Designing a minibinder against proline iminopeptidase

How can a small protein cover oily side chains and exposed backbone while also accommodating the charged and polar groups around them? That was the problem posed by this site on proline iminopeptidase from an unclassified Bacillus, where helices, strands and loops meet.

The target sequence, possibly one domain of the enzyme, was: MLIKTDDEIDLYIEVRGNGIPCIFLHGGPGYWSKSFSETAGSLLENHMEMIYMDQRGCGRSSSNTKNYSLKRLLRDIDTVRLKLNIDEFYLMGHSFGGILAVNYAYYFSQYTKGLILSNVTLNMEASFRHQIKKGSKILGIEQMEVEGNDLMSTFYAIQSELLKQEIYFSLQYKNIKNKTIIDEIDKELMPHPYFQQFILSEEEYFKDFTLLTKRLKSPL

The 87-residue binder started as: GPFFDLEIDFSDIEPVDPDDPEDLKKQEKQMEKEVKKAKKKLEKLAKKGLKREEVDLLLEILKALLPFFFNFYFPFHNQIKIYILQF

A model of the two together, with the target as the first chain:
Amino acid sequence: MLIKTDDEIDLYIEVRGNGIPCIFLHGGPGYWSKSFSETAGSLLENHMEMIYMDQRGCGRSSSNTKNYSLKRLLRDIDTVRLKLNIDEFYLMGHSFGGILAVNYAYYFSQYTKGLILSNVTLNMEASFRHQIKKGSKILGIEQMEVEGNDLMSTFYAIQSELLKQEIYFSLQYKNIKNKTIIDEIDKELMPHPYFQQFILSEEEYFKDFTLLTKRLKSPL
Amino acid sequence: GPFFDLEIDFSDIEPVDPDDPEDLKKQEKQMEKEVKKAKKKLEKLAKKGLKREEVDLLLEILKALLPFFFNFYFPFHNQIKIYILQF
């Protein structure tokens, strides 16, 4: 189904299963929810009302905007909650989706029963540095201290070389057969380069959100 | 409100060969071990007032997510964190 926001964006959602509501927040940034809904999400639907949301500018949602601020993305989650008449629910975040989950729980704590965070990225700078270090070790090249301005260019250079050597996906999958399953699901995924470019260029998304998890005891 | 956190870290688990039954058995045993550890922590929450239905739900969530991370994705920070903000 589509949910229209107050700034005229259509958010694609799917609701499956019955029980306590859970909104799934995908990663990337700029991926979609379908890979999770077609795999692990189906197992949860016997126990939860699963709400699979494609973020604005991602997957099956509208991309006709330039407003991808953190505040706007949190309001989108609350728009979905309101439209579905949800009072309290779990947030499930994967990778980048963890930033959205922790921030929503902090600012909208009255609706947030709990967080289920799966391989989340709460500090994007630290995550990219870790990936550079691991990729450099696999490539057999010298690990160098990387300045903040060179972080993304260094990451893209390492990623490109891993792809050329056909080893990049061994960093993404513990079982390589999962890549075949995901590639089949993702055949219909349209690229949304602007959302990812915006997120990865915005300083507000590079804050250390691990510090915010300490404040979940006393949210706003 | 009450606050609780639970972490499962599986960063040191190696990729499996899906055509090797011994690798699959090792993976299953590792997942069972993590579920048992999580169950013990969640039972403490039950003593602090978390409803039995929610303890059982959180265990089923973990059982569903663990195979997903072992079989479908290889992210860099291989952890599941659960925060209970209200119970």
């Amino acid at each position: 189904m589509l949910i229209k926001t107050d700034d005229e964006i259509d958010l694609y959602i799917e609701v499956r299963g019955n029980g306590i509501p859970c909104i799934f927040l995908h990663g990337g940034p700029g991926y979609w929810s379908k890979s999770f809904s077609e795999t692990a999400g189906s197992l949860l639907e016997n126990h939860m009302e699963m709400i699979y949301m494609d973020q604005r500018g991602c997957g099956r949602s509208s991309s006709n905007t330039k407003n991808y601020s953190l505040k706007r993305l949190l309001r989108d989650i609350d728009t979905v909650r309101l439209k579905l008449n949800i009072d309290e629910f779990y947030l499930m975040g994967h990778s980048f989706g963890g930033i959205l989950a922790v921030n929503y729980a902090y600012y909208f704590s009255q609706y947030t029963k709990g967080l289920i965070l799966s391989n989340v990225t709460l500090n994007m700078e630290a995550s990219f540095r870790h990936q550079i270090k691991k990729g450099s070790k696999i490539l057999g090249i010298e690990q160098m201290e990387v300045e903040g301005n060179d972080l993304m260019s260094t990451f893209y250079a390492i990623q490109s070389e891993l792809l050329k050597q056909e080893i990049y996906f061994s960093l993404q999958y513990k079982n390589i057969k999962n890549k075949t399953i995901i590639d089949e699901i993702d055949k219909e995924l349209m690229p949304h380069p602007y959302f990812q470019q915006f997120i990865l260029s915005e300083e507000e998304y590079f804050k250390d959100f691990t510090l915010l998890t300490k404040r979940l005891k006393s949210p706003l | 409100g009450p606050f609780f956190d639970l972490e499962i870290d599986f960063s040191d688990i190696e990729p499996v060969d899906p055509d090797d039954p011994e690798d699959l058995k090792k993976q299953e045993k590792q997942m069972e071990k993590e579920v048992k550890k999580a169950k013990k922590k969640l039972e403490k929450l039950a003593k602090k007032g978390l409803k039995r239905e929610e303890v059982d739900l959180l265990l089923e969530i973990l059982k569903a997510l663990l195979p997903f991370f072992f079989n479908f994705y290889f992210p860099f920070h291989n952890q599941i964190k659960i925060y209970i903000l209200q119970f």

Every structure and binding effect described here was predicted by computation, not measured.

At the start, the binder's second helix lay against target residues including Phe36, Leu43 and Leu44, while its second strand paired with the target backbone at Leu115, Leu117 and Asn119. Each mutant was built on the current lead and compared with it.

Once Phe74Leu was made, the predicted interaction was preserved. This binder loop phenylalanine had rested against target Gln172, whereas leucine only grazed that residue and its neighbors. The ring apparently contributed little in this arrangement, and the starting design remained the lead.

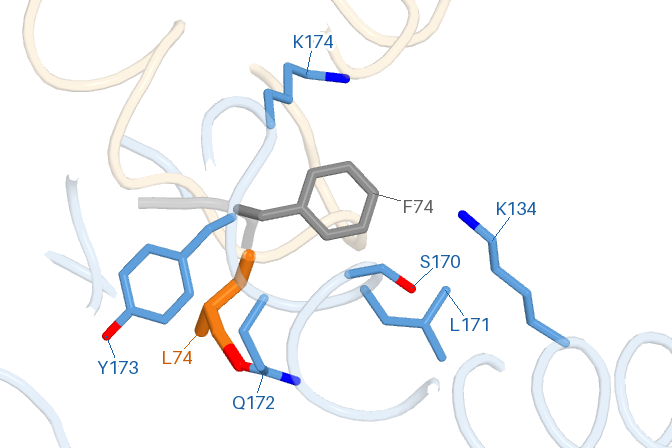
Phe74Leu near target Leu171, Gln172 and Tyr173, with the old side chain gray, the new one orange and target residues blue. These views use one predicted model apiece and draw its polar contacts as dashes; only those that persist from model to model count as bonds in the text.

Taken as a pair, Leu65Glu + Leu85Val appeared to disfavor predicted binding. In the binder helix, Glu65 gained a hydrogen bond to target Ser118 but lost leucine's contact with Phe36. In the terminal loop, the shorter Val85 no longer reached target Thr112 or Leu216. Either burying a charge or losing hydrophobic contact could have been responsible, and both substitutions were dropped.

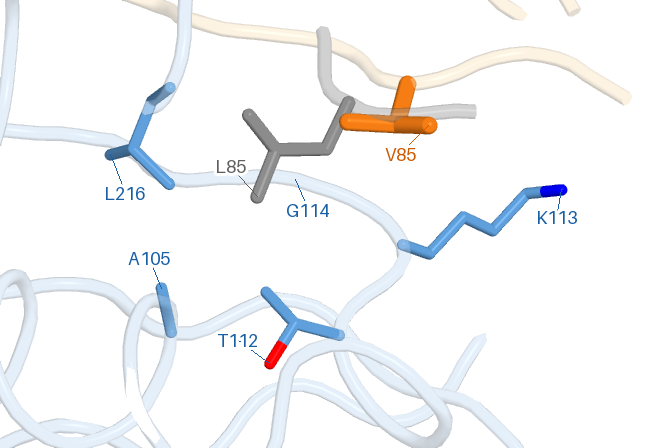
Leu85Val with target Thr112, Lys113 and Leu216.

For the Tyr73Pro mutant, the predicted strength of binding grew. The loop tyrosine had only skimmed the target, but proline sat against target Gln172 and its backbone formed a hydrogen bond there. Binder His77 also gained contacts with target Asn119 and Val120. Proline restricts the backbone, so it may have held the loop in a suitable shape. This mutant became the lead.

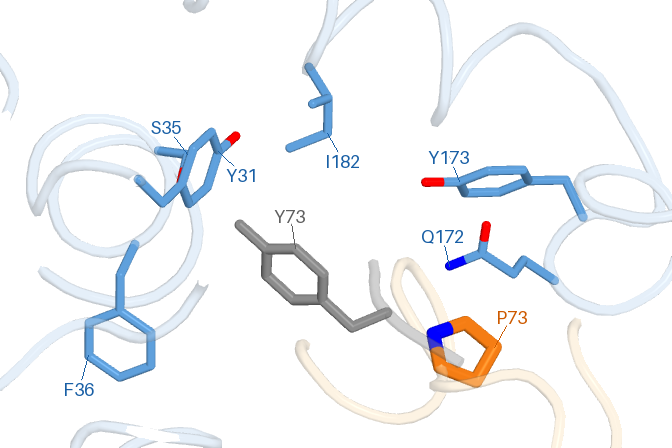
Tyr73Pro with target Phe36, Gln172 and Tyr173.

Swapping in Phe76Pro left a weaker binder in the model. In the same loop, phenylalanine had covered target Lys134, Ile138 and Leu171, while proline met only His130, and the new His77 contacts vanished. This position probably needed a large hydrophobic group, or could not tolerate proline's constraint. The lead was unchanged.

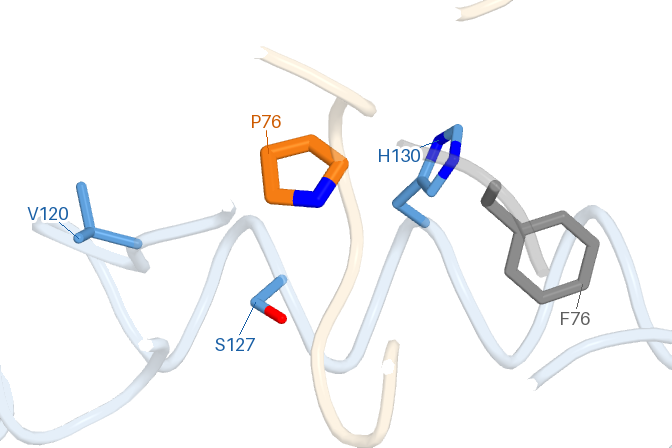
Phe76Pro with target Val120, Ser127 and His130, the old binder laid onto the new pose.

Once Phe74Leu was made again, now alongside Pro73, the computed interaction stayed at the level of the current lead. In that lead, Phe74 lay against target His94, Ser95 and Asn119, and leucine retained only Asn119. Even here the ring seemed dispensable, although leucine offered no gain and was not kept.

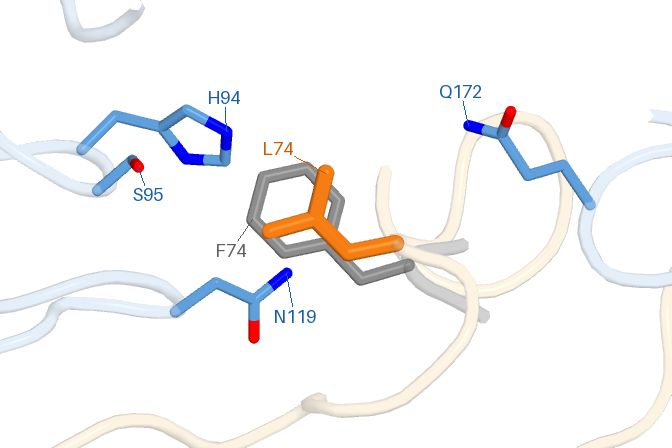
Phe74Leu with target His94, Ser95 and Asn119.

Taken together, Pro18Tyr + Phe74Tyr appeared unfavorable for predicted binding. In the binder's early loop, Tyr18 kept proline's contact with target Lys177 and added a hydrogen bond to Asn175. Tyr74, however, left His94 and merely brushed Ser95 and Asn119. Its hydroxyl may have fitted poorly, but leucine had shed contacts there harmlessly, and removing Pro18 could have loosened its own loop. Neither was kept.

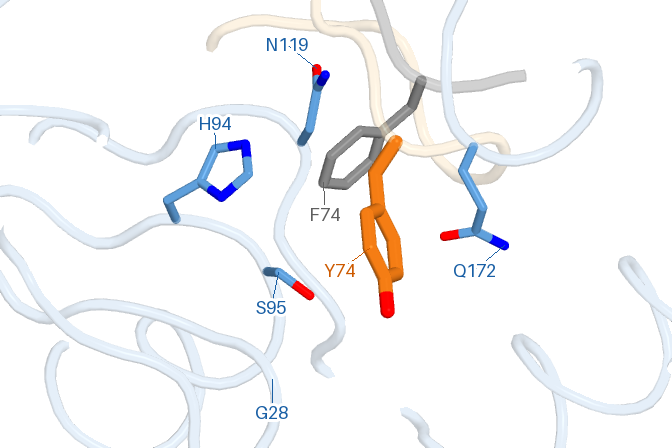
Phe74Tyr with target His94, Ser95 and Asn119.

For the Phe68Leu mutant, the modelled strength of binding persisted. At this helix position, leucine gave up target His94 but still covered Phe36, Thr39 and Ala40. A sizeable aliphatic side chain thus seemed sufficient for the patch. The lead retained phenylalanine.

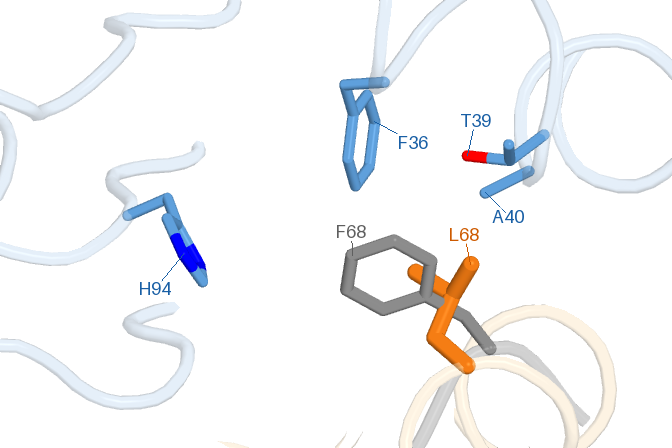
Phe68Leu with target Phe36, Thr39, Ala40 and His94.

Swapping in Ser11Asp + Pro15Asp produced a stronger binder, as predicted against the current lead. Both lay in the early loop, where position 11 had no lasting target contact before or after. Pro15 had touched target Gln172, whereas Asp15 nestled against Tyr173, Lys174 and Asn175, hydrogen bonding to the backbone of the latter two and to Asn178. Binder Glu14, Val16 and Asp17 gained contacts too.

A carboxylate readily accepts hydrogen bonds from backbone amides, and added negative charge plausibly suited target Lys174 and Lys177. The contacts pointed toward Asp15, but neither substitution was tested alone. Both were carried forward into the new lead.

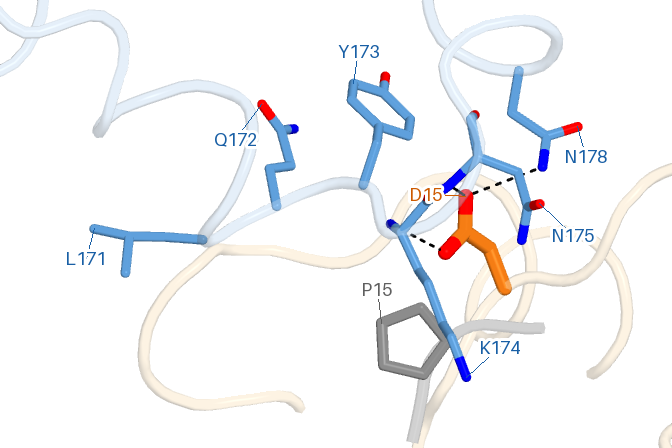
Pro15Asp with target Tyr173, Lys174, Asn175 and Asn178.

Once Phe68Thr + Gln86Lys was introduced, the predicted interaction was severely undermined. The small, polar Thr68 kept target Ala40 but lost Phe36 and His94. Near the binder's end, Lys86 preserved glutamine's hydrogen bonds and added a salt bridge to target Glu88. Since leucine at 68 had lost His94 without harm, uncovering Phe36 was a plausible cause, though the pair could not be separated. Both were discarded.

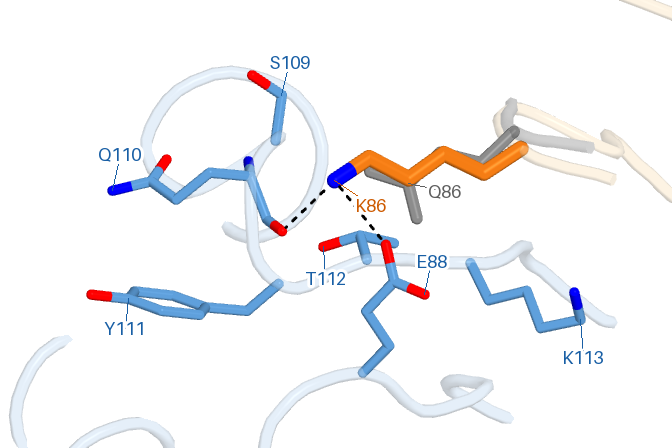
Gln86Lys with target Glu88, Gln110 and Lys113.

Taken on its own, Phe3Val appeared to disfavor binding in the prediction. Near the binder's amino terminus, phenylalanine had leaned on target Leu216 and Lys217, and valine, probably too short, made no persistent contact. Binder Glu14 and Asp15 also lost some of their contacts with the target's Tyr173–Lys174 loop. Phe3 stayed.

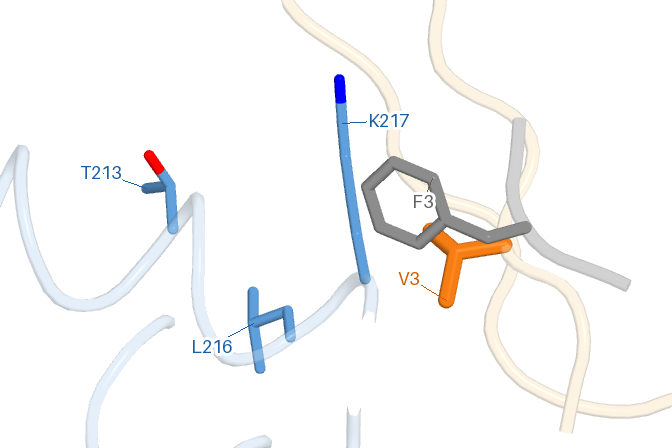
Phe3Val with target Thr213, Leu216 and Lys217.

For the Pro75Gln mutant, computed binding strength held steady. The loop proline had touched target Tyr168 and Leu171. Glutamine kept Leu171, reached Gln172 and hydrogen bonded to the Tyr168 backbone, while neighboring binder Phe76 slipped off Leu171. Gains and losses may have balanced, and the lead stood.

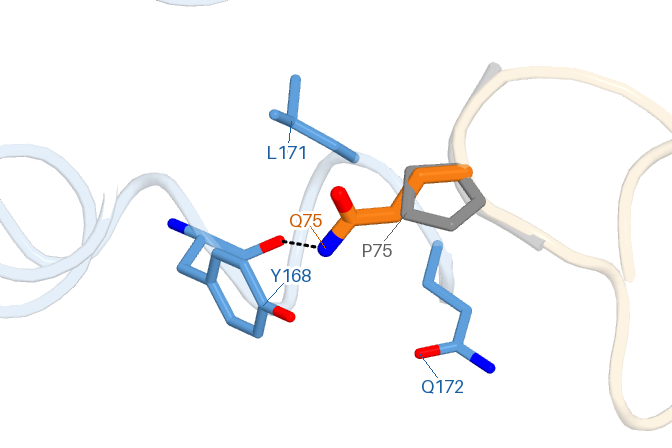
Pro75Gln with target Tyr168, Leu171 and Gln172.

Swapping in Ala64Ile gave a binder expected to be weaker. Both side chains met target Leu43 and Leu44 from the binder helix, so the local contacts did not explain the result. The bulkier, branched isoleucine may have crowded a snug fit, as binder Phe3, Glu14 and Asp15 lost contacts farther away. Alanine was retained.

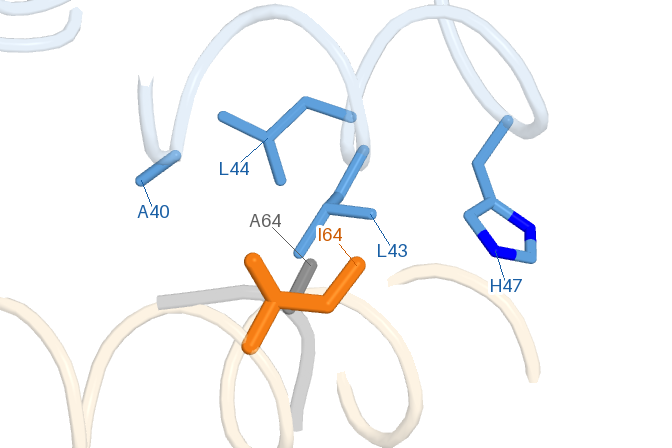
Ala64Ile with target Ala40, Leu43, Leu44 and His47.

Once Glu60Thr + Pro73Thr was made, the modelled interaction was greatly weakened. In the helix, Thr60 touched target His47 just as glutamate had. In the loop, Thr73 lost the backbone hydrogen bond to target Gln172 and, like the original tyrosine, hardly engaged the target. That fitted a shaping role for proline, although threonine's poor helix propensity at 60 could also have contributed. The pair was dropped.

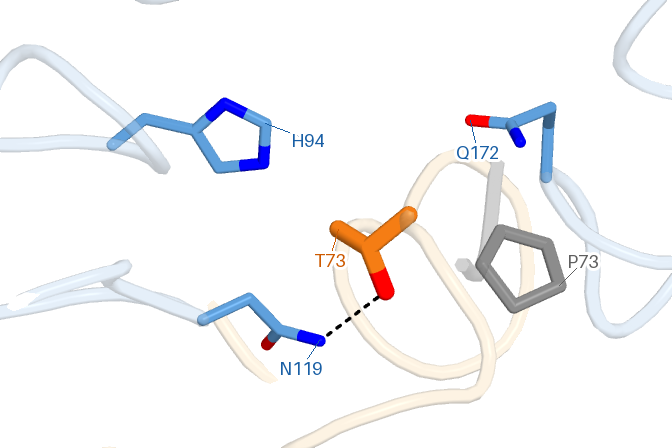
Pro73Thr with target His94, Asn119 and Gln172.

By itself, Phe72Thr appeared to work against predicted binding. This loop phenylalanine had been lodged among target Thr39, Tyr173, Asn178, Ile181 and Ile182. Threonine exchanged all of that for a hydrogen bond to His94, apparently poor compensation for leaving a largely hydrophobic pocket. The lead kept Phe72.

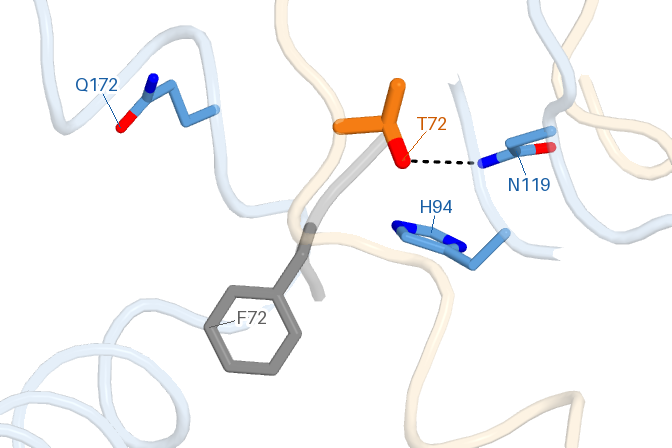
Phe72Thr with target His94, Asn119 and Gln172, the old binder laid onto the new pose.

For the Phe70Tyr mutant, the predicted strength of binding shrank. This helix phenylalanine had no stable target contact, and tyrosine only glanced off target Lys174. The contacts offered no explanation, though the hydroxyl might have disturbed the binder's own packing. It was not adopted.

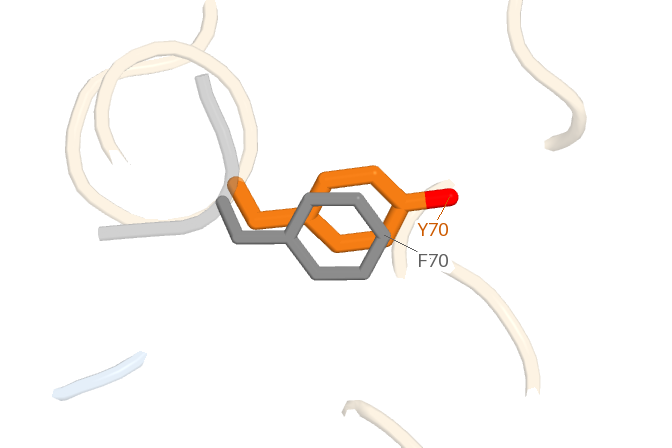
Phe70Tyr, with no target residue close enough to be drawn.

The best design overall carried Ser11Asp + Pro15Asp + Tyr73Pro. It was predicted to bind far better than the start, with a confidently modelled interface.

Its sequence was: GPFFDLEIDFDDIEDVDPDDPEDLKKQEKQMEKEVKKAKKKLEKLAKKGLKREEVDLLLEILKALLPFFFNFPFPFHNQIKIYILQF

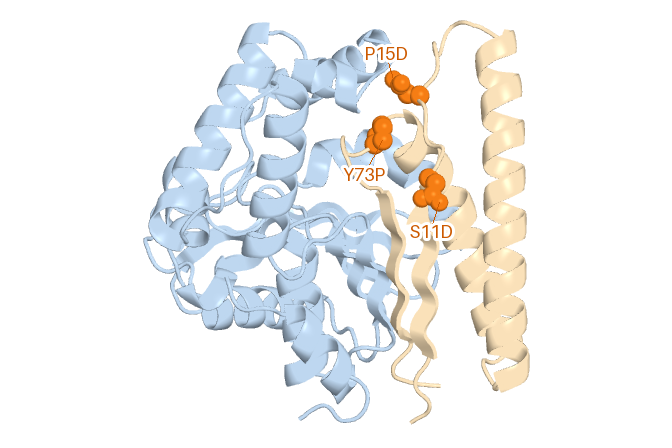
The final complex, with the target pale blue, the binder pale orange and side chains that differ from the start as orange spheres.

What, then, did this target want? The predictions favored large hydrophobic side chains at binder positions 3, 72 and 76, facing target Leu216, Ile181 and Ile138 respectively. They favored small alanine at 64 and proline at 73, and accepted phenylalanine or leucine at 68 and 74, and proline or glutamine at 75. They also favored an acidic early loop, with Asp15 hydrogen bonding around target Lys174 and Asn175, though its benefit was seen only together with Asp11. The strand pairing through binder Gln79, Lys81 and Tyr83 remained in the best design but was never tested by substitution.

The predictions argued against shrinking the aromatic anchors at 3, 72 and 76, enlarging Ala64 or adding a hydroxyl to Phe70. Paired substitutions suggested, less firmly, keeping leucine at 65 and 85 and avoiding polar groups at 68 and 74. Above all, a new hydrogen bond or salt bridge did not rescue predicted binding in the mutants that vacated a hydrophobic patch.